The binder covers a stretch of strands, with flanking helices and loops, on an alpha/beta hydrolase fold-3 domain-containing protein from leotiomyceta. All structures and binding effects here are inferred by computation, not observed.

Target: MIAPHMKKAVQTYGFACISADYRLAPQVGVDDVLSDVLDCVEFIRTHLSDRLGQGVVDASRLAVSGSSAGGYLALLAGLHLQPKPQVIAPIYPITDPLGTFFTKSQPFPIGSDSSEEDLARMGPFLDTKSPVVANSSKTSSRHHMYAYMLKTASLAHLWGIVPGDELAAARWRISRVIEMGDFPPTYLVHGMSDTAVGVEQADEVAGAILGGGNPVVYERVDGEDHGFDEAEDYENAAFYEFIMRYLD

Starting binder, 66 residues: WIRFRKNPDGTLTLTQPPDGDDDDEDDPSNLRLEILYPDPDEDPDDIDTSNPRPILLTFSSSGSFL

A model of the two together, with the target as the first chain:
Amino acid sequence: MIAPHMKKAVQTYGFACISADYRLAPQVGVDDVLSDVLDCVEFIRTHLSDRLGQGVVDASRLAVSGSSAGGYLALLAGLHLQPKPQVIAPIYPITDPLGTFFTKSQPFPIGSDSSEEDLARMGPFLDTKSPVVANSSKTSSRHHMYAYMLKTASLAHLWGIVPGDELAAARWRISRVIEMGDFPPTYLVHGMSDTAVGVEQADEVAGAILGGGNPVVYERVDGEDHGFDEAEDYENAAFYEFIMRYLD
Amino acid sequence: WIRFRKNPDGTLTLTQPPDGDDDDEDDPSNLRLEILYPDPDEDPDDIDTSNPRPILLTFSSSGSFL
Repeated sequence: MIAPHMKKAVQTYGFACISADYRLAPQVGVDDVLSDVLDCVEFIRTHLSDRLGQGVVDASRLAVSGSSAGGYLALLAGLHLQPKPQVIAPIYPITDPLGTFFTKSQPFPIGSDSSEEDLARMGPFLDTKSPVVANSSKTSSRHHMYAYMLKTASLAHLWGIVPGDELAAARWRISRVIEMGDFPPTYLVHGMSDTAVGVEQADEVAGAILGGGNPVVYERVDGEDHGFDEAEDYENAAFYEFIMRYLD
Repeated sequence: WIRFRKNPDGTLTLTQPPDGDDDDEDDPSNLRLEILYPDPDEDPDDIDTSNPRPILLTFSSSGSFL
């Protein structure tokens, strides 16, 4: 689902916006979801113009964004795509499934509609033998899986990351793997009062990008919680101006 | 919008929805691409292929982290 500000920005800035699904954990692991990101971009770069008609899009001018878990995928795109995206713009991203926010039990996020009874019914979604899915309806009870994960501190486990194997796990901790001089320009935005993804997640990545000598703008928004950009009247010109500068 | 199925070997197969209104969009196994393109001015529906648009790709599986 594309946020209202991004739908409006399509008209204002003249880019084509593509919203992409990815397979859901725990029926697949984070390495499978990374392959979905890479396959999606490969399709966009090599096949999409055949489907849309030549000259409709310029796939060499690519920005990658996403919110929450999708923000994590934007960061993975920045690490793993070759060629790199021209720019990435993660919005309140997950960045470290093994950091303290996701390894300690958290209260339900403010505004959550989840209850203890809902969490008790997550068994069908936890069962790795259940069919693999790539999306879910907003009316599906699967949406309680995020509250389940926060209460049980199980993000890494659900993503198939083995915590005891620190070397294998380190590749999924974004700030640990950002290298000097090899990361796209990044616009990072995060609410300082985020109850679903702690702001330290973005702090760590902003520090790593800056320390690696790569362009970064970090908008740390005082007083905002997760999903603050979903309001119908939300706008962020600086976000899109940064993106369009690097898509030039 | 454009829809894909992930094959067992990791490749993607494009699945085209039938005739516009596609109830098959409720199939949660589909890897979908939704594409929003700037509306042309009030001129006829010709896309200006002398001005190919850059792409903003977003990952936004709403309500689920994985």

The incumbent is the best design so far, and its swaps carry forward until it is replaced. Swaps and their locations refer to the binder; the residues they contact belong to the target.

Problem. Strand residue K6 forms salt bridges with target D36 and D39, while loop residue D27 grazes N135 and loop residue F65 meets A69 and W159. Describe how K6Q/D27K/F65Y binds compared with the incumbent.

Solution. It is predicted to bind about as well, so the incumbent stays. Q6 loses the salt bridges, K27 makes one with target D21, and Y65 moves toward L24 and R142. The changes may cancel.

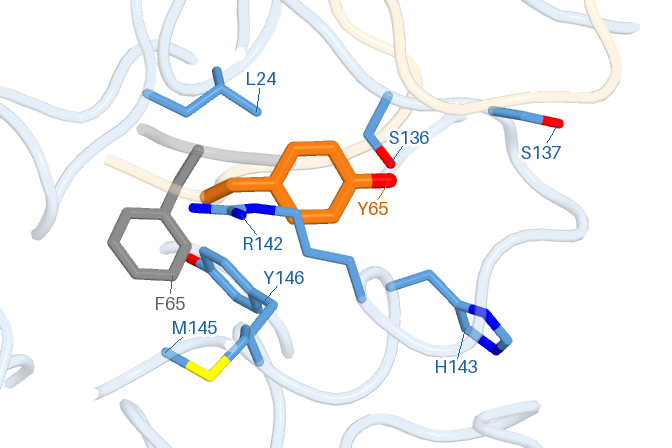
F65Y near target L24, R142 and H143, with the old side chain gray, the new orange and the target blue. In every panel, a dashed line is a polar contact in that particular model; the discussion ignores those that don't recur across predictions.

Problem. Loop residue D27 grazes target N135, loop residue R53 bonds to G14's backbone, and strand residue L56 touches M6, F15 and A63. Suppose D27E/R53I/L56Y were introduced. What would happen to binding?

Solution. Little change is expected. E27 is free, I53 keeps its backbone bonds, and Y56 reaches target F239, Y240 and I243. An aromatic ring seems to fit, without evident benefit.

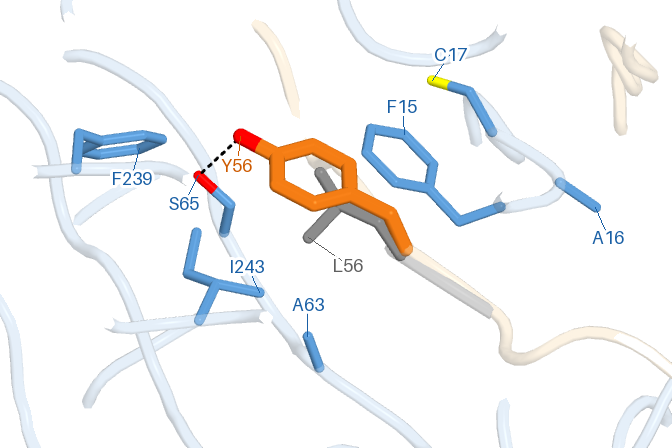
L56Y among target F15, S65, F239 and I243.

Problem. In the strands, G10 skims target D39, L36 touches I2 and K7, and L57 meets I18, C40 and I44; loop residue L66 touches A25. Is it true that G10H/L36D/L57W/L66W leaves binding unaffected?

Solution. No, predicted binding drops sharply. H10 stays marginal and both tryptophans add contacts, but D36 keeps only backbone pairing. Lost nonpolar packing at binder position 36, or crowding at 57, may be responsible.

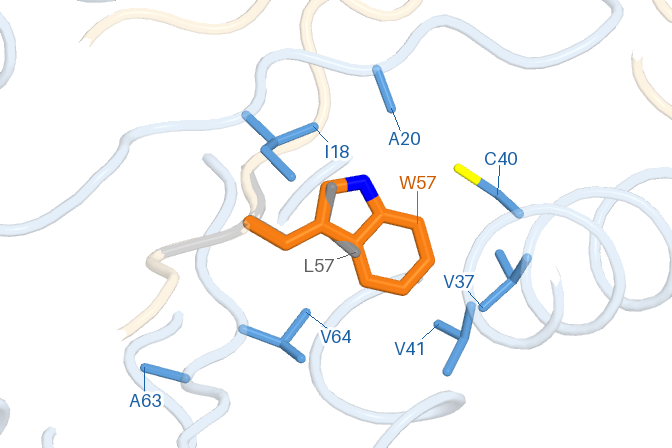
L57W among target I18, V37, C40 and V64.

Problem. Loop residues I2 and S62 only brush the target; in the strands, Q16 is free and E34 pairs with target S19's backbone. Which binds more tightly, I2V/Q16R/E34T/S62R or the incumbent?

Solution. The variant is predicted to, and becomes the incumbent. R16 and R62 form salt bridges with target D39 and E230, V2's backbone bonds to R51, and T34 keeps its pairing. Charge complementarity plausibly helps, though no swap is isolated.

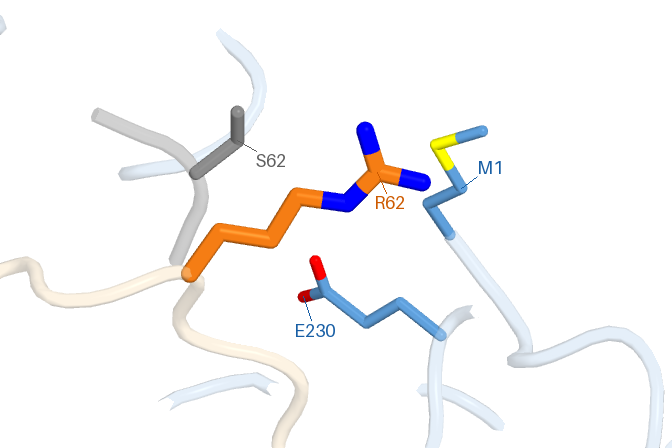
S62R near target M1 and E230, with the old binder laid onto the new pose.

Problem. In the loops, Y37 touches target A16 and V56, P52 meets G55, V57 and D58, and P54 meets F15, R61 and L247. With Y37P/P52V/P54G, does the binder hold on differently?

Solution. Yes, its modelled hold is far weaker. P37 scarcely makes contact, V52 shifts to target F15 and A16, and G54 keeps only backbone pairing. Lost packing and altered loop stiffness are likely causes.

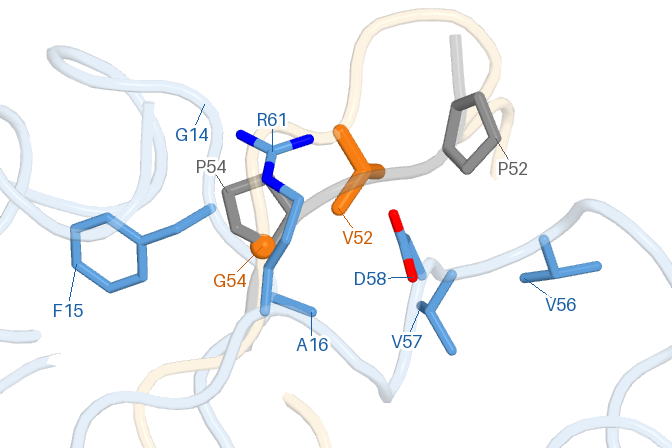
P54G and P52V near target F15, A16, V56 and R61.

Problem. Loop residues W1 and T49 touch target D39, C40 and F43, and G55, respectively; strand residue T58 meets M6, S19 and S65. Describe how W1H/T49Y/T58N binds compared with the incumbent.

Solution. Predicted binding is weaker. H1 and Y49 have no lasting partners, and N58 keeps backbone pairing but packs only against target M6. Losing tryptophan's broad face against the helix may matter.

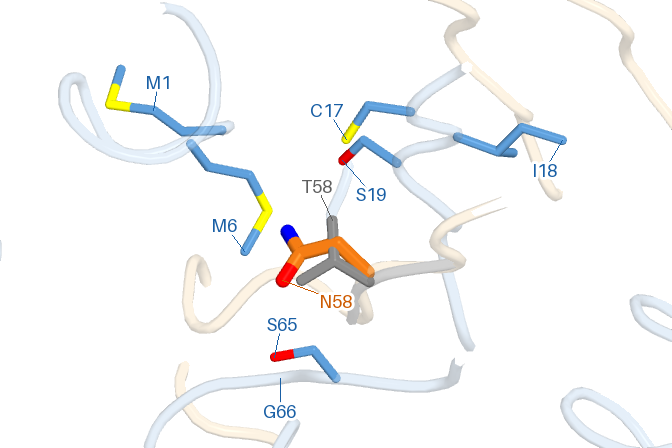
T58N near target M6, S19 and S65.

Problem. Strand residue L31 touches target D21, Y22 and A134, and its neighbor L33 meets I18, A20 and F43. In the loops, Y37 touches A16 and V56, and P44 is free. What would L31Q/L33M/Y37L/P44L do to binding?

Solution. Binding is expected to improve, making this the incumbent. Q31 hydrogen-bonds to target D36, M33 reaches C40 and I44, L37 preserves the packing, and L44 finds L52. Flexible methionine may fit the nonpolar helix face better, but credit is shared.

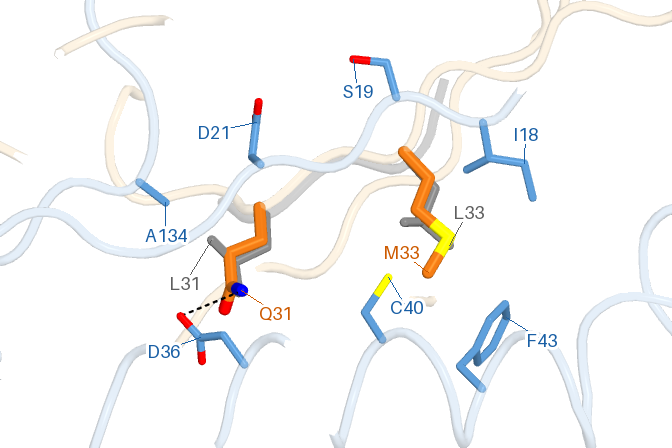
L33M and L31Q near target I18, D36, C40 and F43.

Problem. Strand residues Q31 and L57 contact target D36 and A134, and I18, C40 and I44, respectively. In the loops, P38 covers V10, G14 and F15, and P52 covers G55, V57 and D58. Is it true that Q31M/P38G/P52V/L57K leaves binding unaffected?

Solution. No, computed binding falls steeply. M31 loses its hydrogen bond, G38 loses proline's packing, V52 keeps the same partners, and K57 brings charge to nonpolar surroundings. The emptied, more flexible position 38 is one plausible cause.

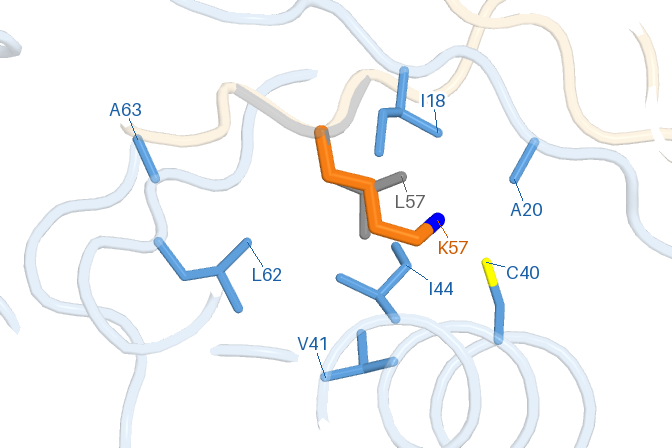
L57K among target I18, C40, V41 and I44.

Problem. In the loops, W1 rests against target D39, C40 and F43, P38 against V10, G14 and F15, and T49 against G55. Which binds more tightly, W1V/P38L/T49P or the incumbent?

Solution. The incumbent is predicted to. V1 is free, and L38 and P49 make only glancing contact. All are nonpolar, suggesting that shape matters beyond hydrophobicity.

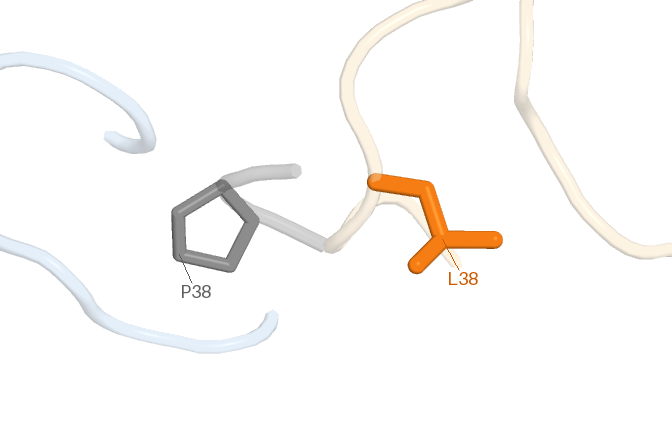
P38L, with the old binder laid onto the new pose and no target residue near enough to draw.

Problem. Loop residues P28, L44 and T49 touch target V133, L52 and G55, respectively; strand residue L56 meets M6, F15 and A63. With P28Q/L44Q/T49Y/L56F, does the binder hold on differently?

Solution. Yes, its predicted hold weakens. Q28 preserves its contacts and F56 reaches target F239, Y240 and I243, but Q44 and Y49 disengage. The loop losses may outweigh the added packing.

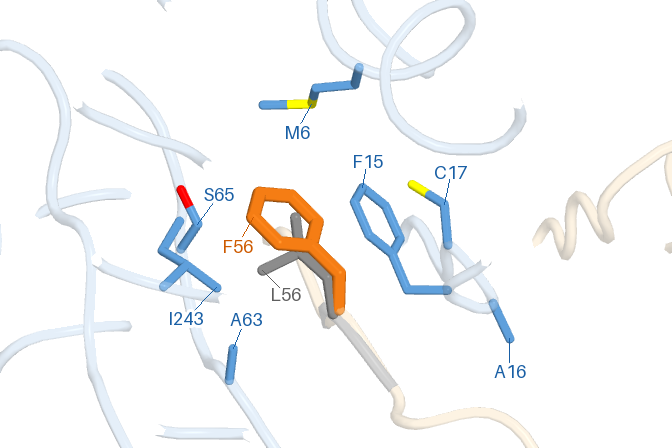
L56F among target M6, F15, C17 and I243.

Problem. Strand residue L57 touches target I18, C40 and I44, nearby F59 fills a pocket including Y22, V37 and L73, and loop residue L66 meets a patch including M145 and L158. Describe how L57K/F59T/L66I binds compared with the incumbent.

Solution. Predicted binding is about equal. K57 keeps its backbone pairing, but all the new side chains pack less. The contacts do not explain this tolerance, which argues against blaming L57K alone for the earlier drop.

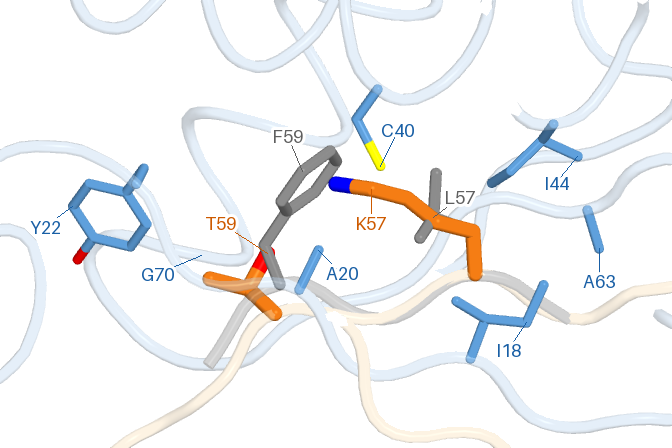
F59T and L57K near target Y22, C40, I44 and G70.

Problem. In the strands, N30 bonds to target N135 through its backbone, T58 touches M6, S19 and S65, and F59 occupies the Y22 pocket. Loop residue P54 meets F15, R61 and L247. What would N30V/P54Q/T58K/F59H do to binding?

Solution. Little change is expected. V30 keeps its bond, Q54 still touches target R61 and L247, K58 bonds to M1's backbone, and H59 partly fills the pocket. Largely preserved backbone pairing may cushion these swaps.

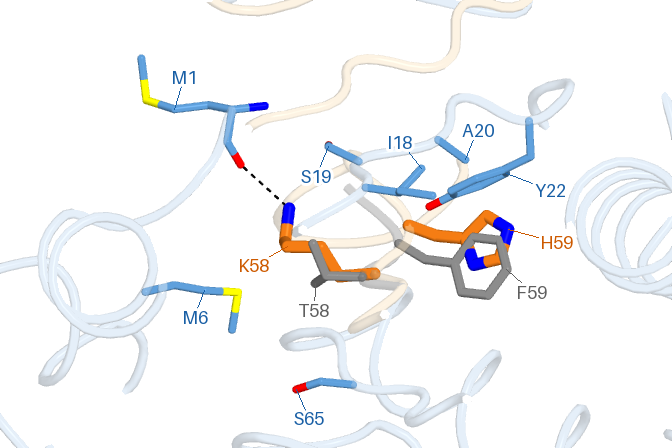
F59H and T58K near target M1, M6, A20 and Y22.

Problem. In the strands, N30 bonds to target N135, M33 touches I18, C40, F43 and I44, and F59 occupies its pocket; loop residue L44 meets L52. Is it true that N30D/M33I/L44P/F59W leaves binding unaffected?

Solution. No, predicted binding drops. D30 keeps its bond and W59 adds contacts, but I33 loses target C40 and I44, and P44 disengages. Thinner packing against the helices may be responsible.

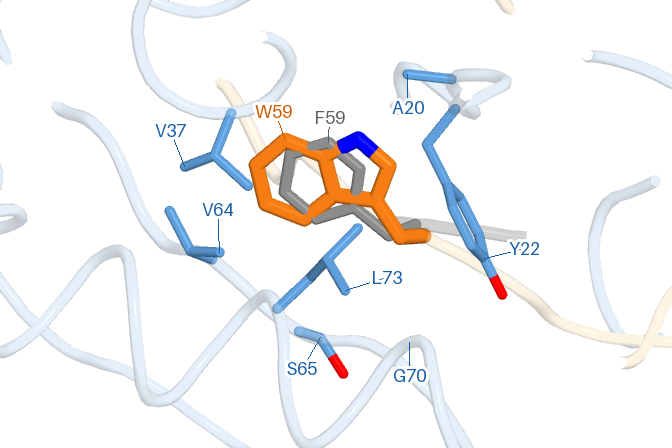
F59W among target Y22, V37, V64 and L73.

Problem. In the loops, F4 brushes target R51 and L52, while P18 and D22 are free. Which binds more tightly, F4L/P18L/D22S or the incumbent?

Solution. The variant is predicted to, and takes over as incumbent. L4 settles against target L52, L18 covers R23, V132, V133 and A134, and S22 stays free. Burying that largely nonpolar loop patch is a likely contributor.

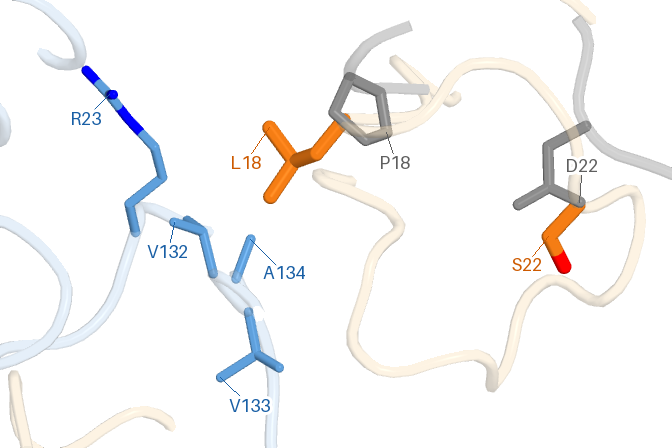
P18L and D22S, with target R23, V132, V133 and A134.

Problem. Loop residue L18 covers the target's V133 patch, L44 grazes R51 and L52, and P54 meets F15, R61 and L247. Strand residue Q31 bonds to D21's backbone. With L18K/Q31I/L44Y/P54E, does the binder hold on differently?

Solution. Yes, its modelled hold weakens. K18 and Y44 are free and I31 loses the hydrogen bond, although E54 gains a salt bridge with target R61. Charged lysine probably suits the valine patch poorly.

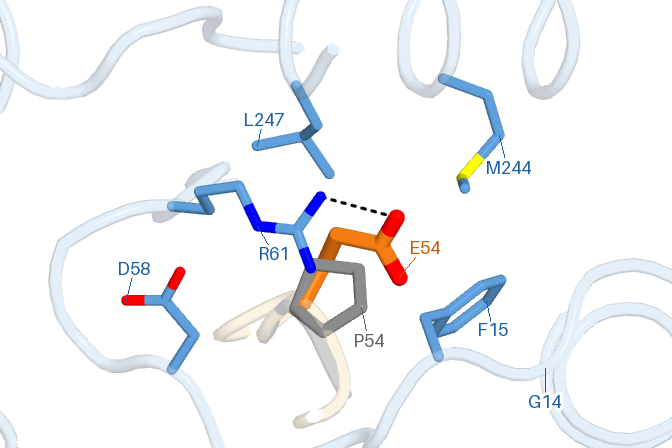
P54E near target F15, R61 and L247.

Problem. Along one strand, N30 bonds to target N135, M33 touches I18, C40, F43 and I44, and T34 pairs with S19. Loop residue R62 now only skims S136 and K138. Describe how N30D/M33I/T34E/R62S binds compared with the incumbent.

Solution. Predicted binding is weaker. D30 and E34 keep their backbone bonds and S62 stays marginal, while I33 again loses target C40 and I44. Shorter reach may hurt, but N30D accompanies M33I both times, and the added negative charge could also matter.

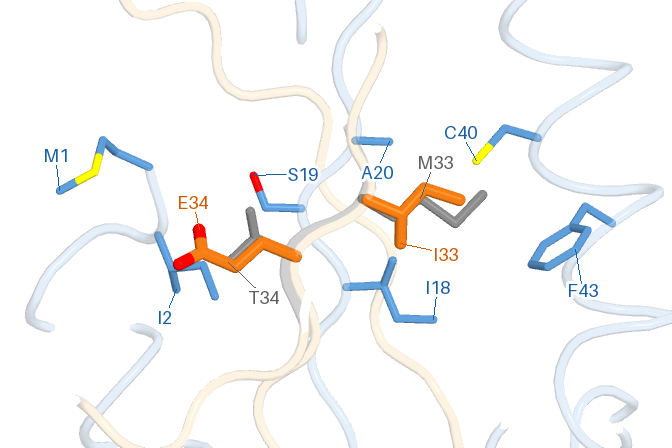
M33I and T34E near target I18, S19 and F43.

The best design carries I2V/Q16R/E34T/S62R, L31Q/L33M/Y37L/P44L and F4L/P18L/D22S. It is predicted to bind far better than the start, with a confidently modelled interface.

Final binder: WVRLRKNPDGTLTLTRPLDGDSDDEDDPSNQRMTILLPDPDEDLDDIDTSNPRPILLTFSSRGSFL

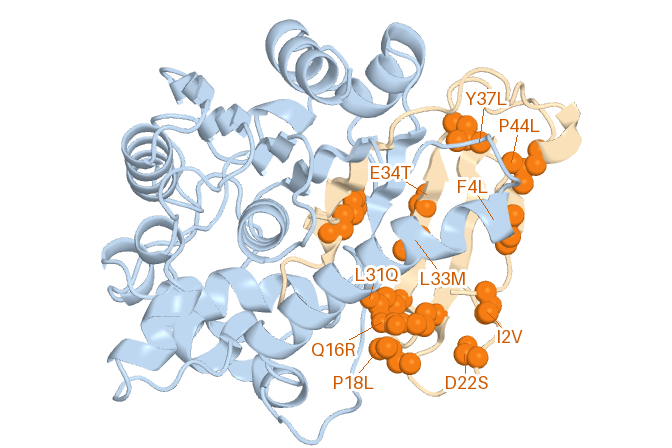
The final complex, with the target pale blue, the binder pale orange and changed side chains as orange spheres.

The predictions favor a binder whose residues 32–36 and 54–59 pair through their backbones with target A16–D21, with the second stretch also pairing with R61–S65. Around this frame they favor tryptophan at binder position 1 and methionine at 33 against the target's C40/F43 helix, arginine at 16 opposite D39, and leucine at 18 on the V132–A134 patch. Glutamine at 31 offers a hydrogen bond, leucine at 36 and 37 supplies packing, and proline at 38 fits beside target V10 and F15.

Binder positions 56–59 tolerate several substitutions, and extra aromatic bulk there brings no evident gain. Although swaps come in groups and individual blame is uncertain, the predictions favor avoiding charge at 18 or 36, smaller residues at 1, isoleucine at 33, tyrosine at 49, glycine at 54 and replacement of proline 38.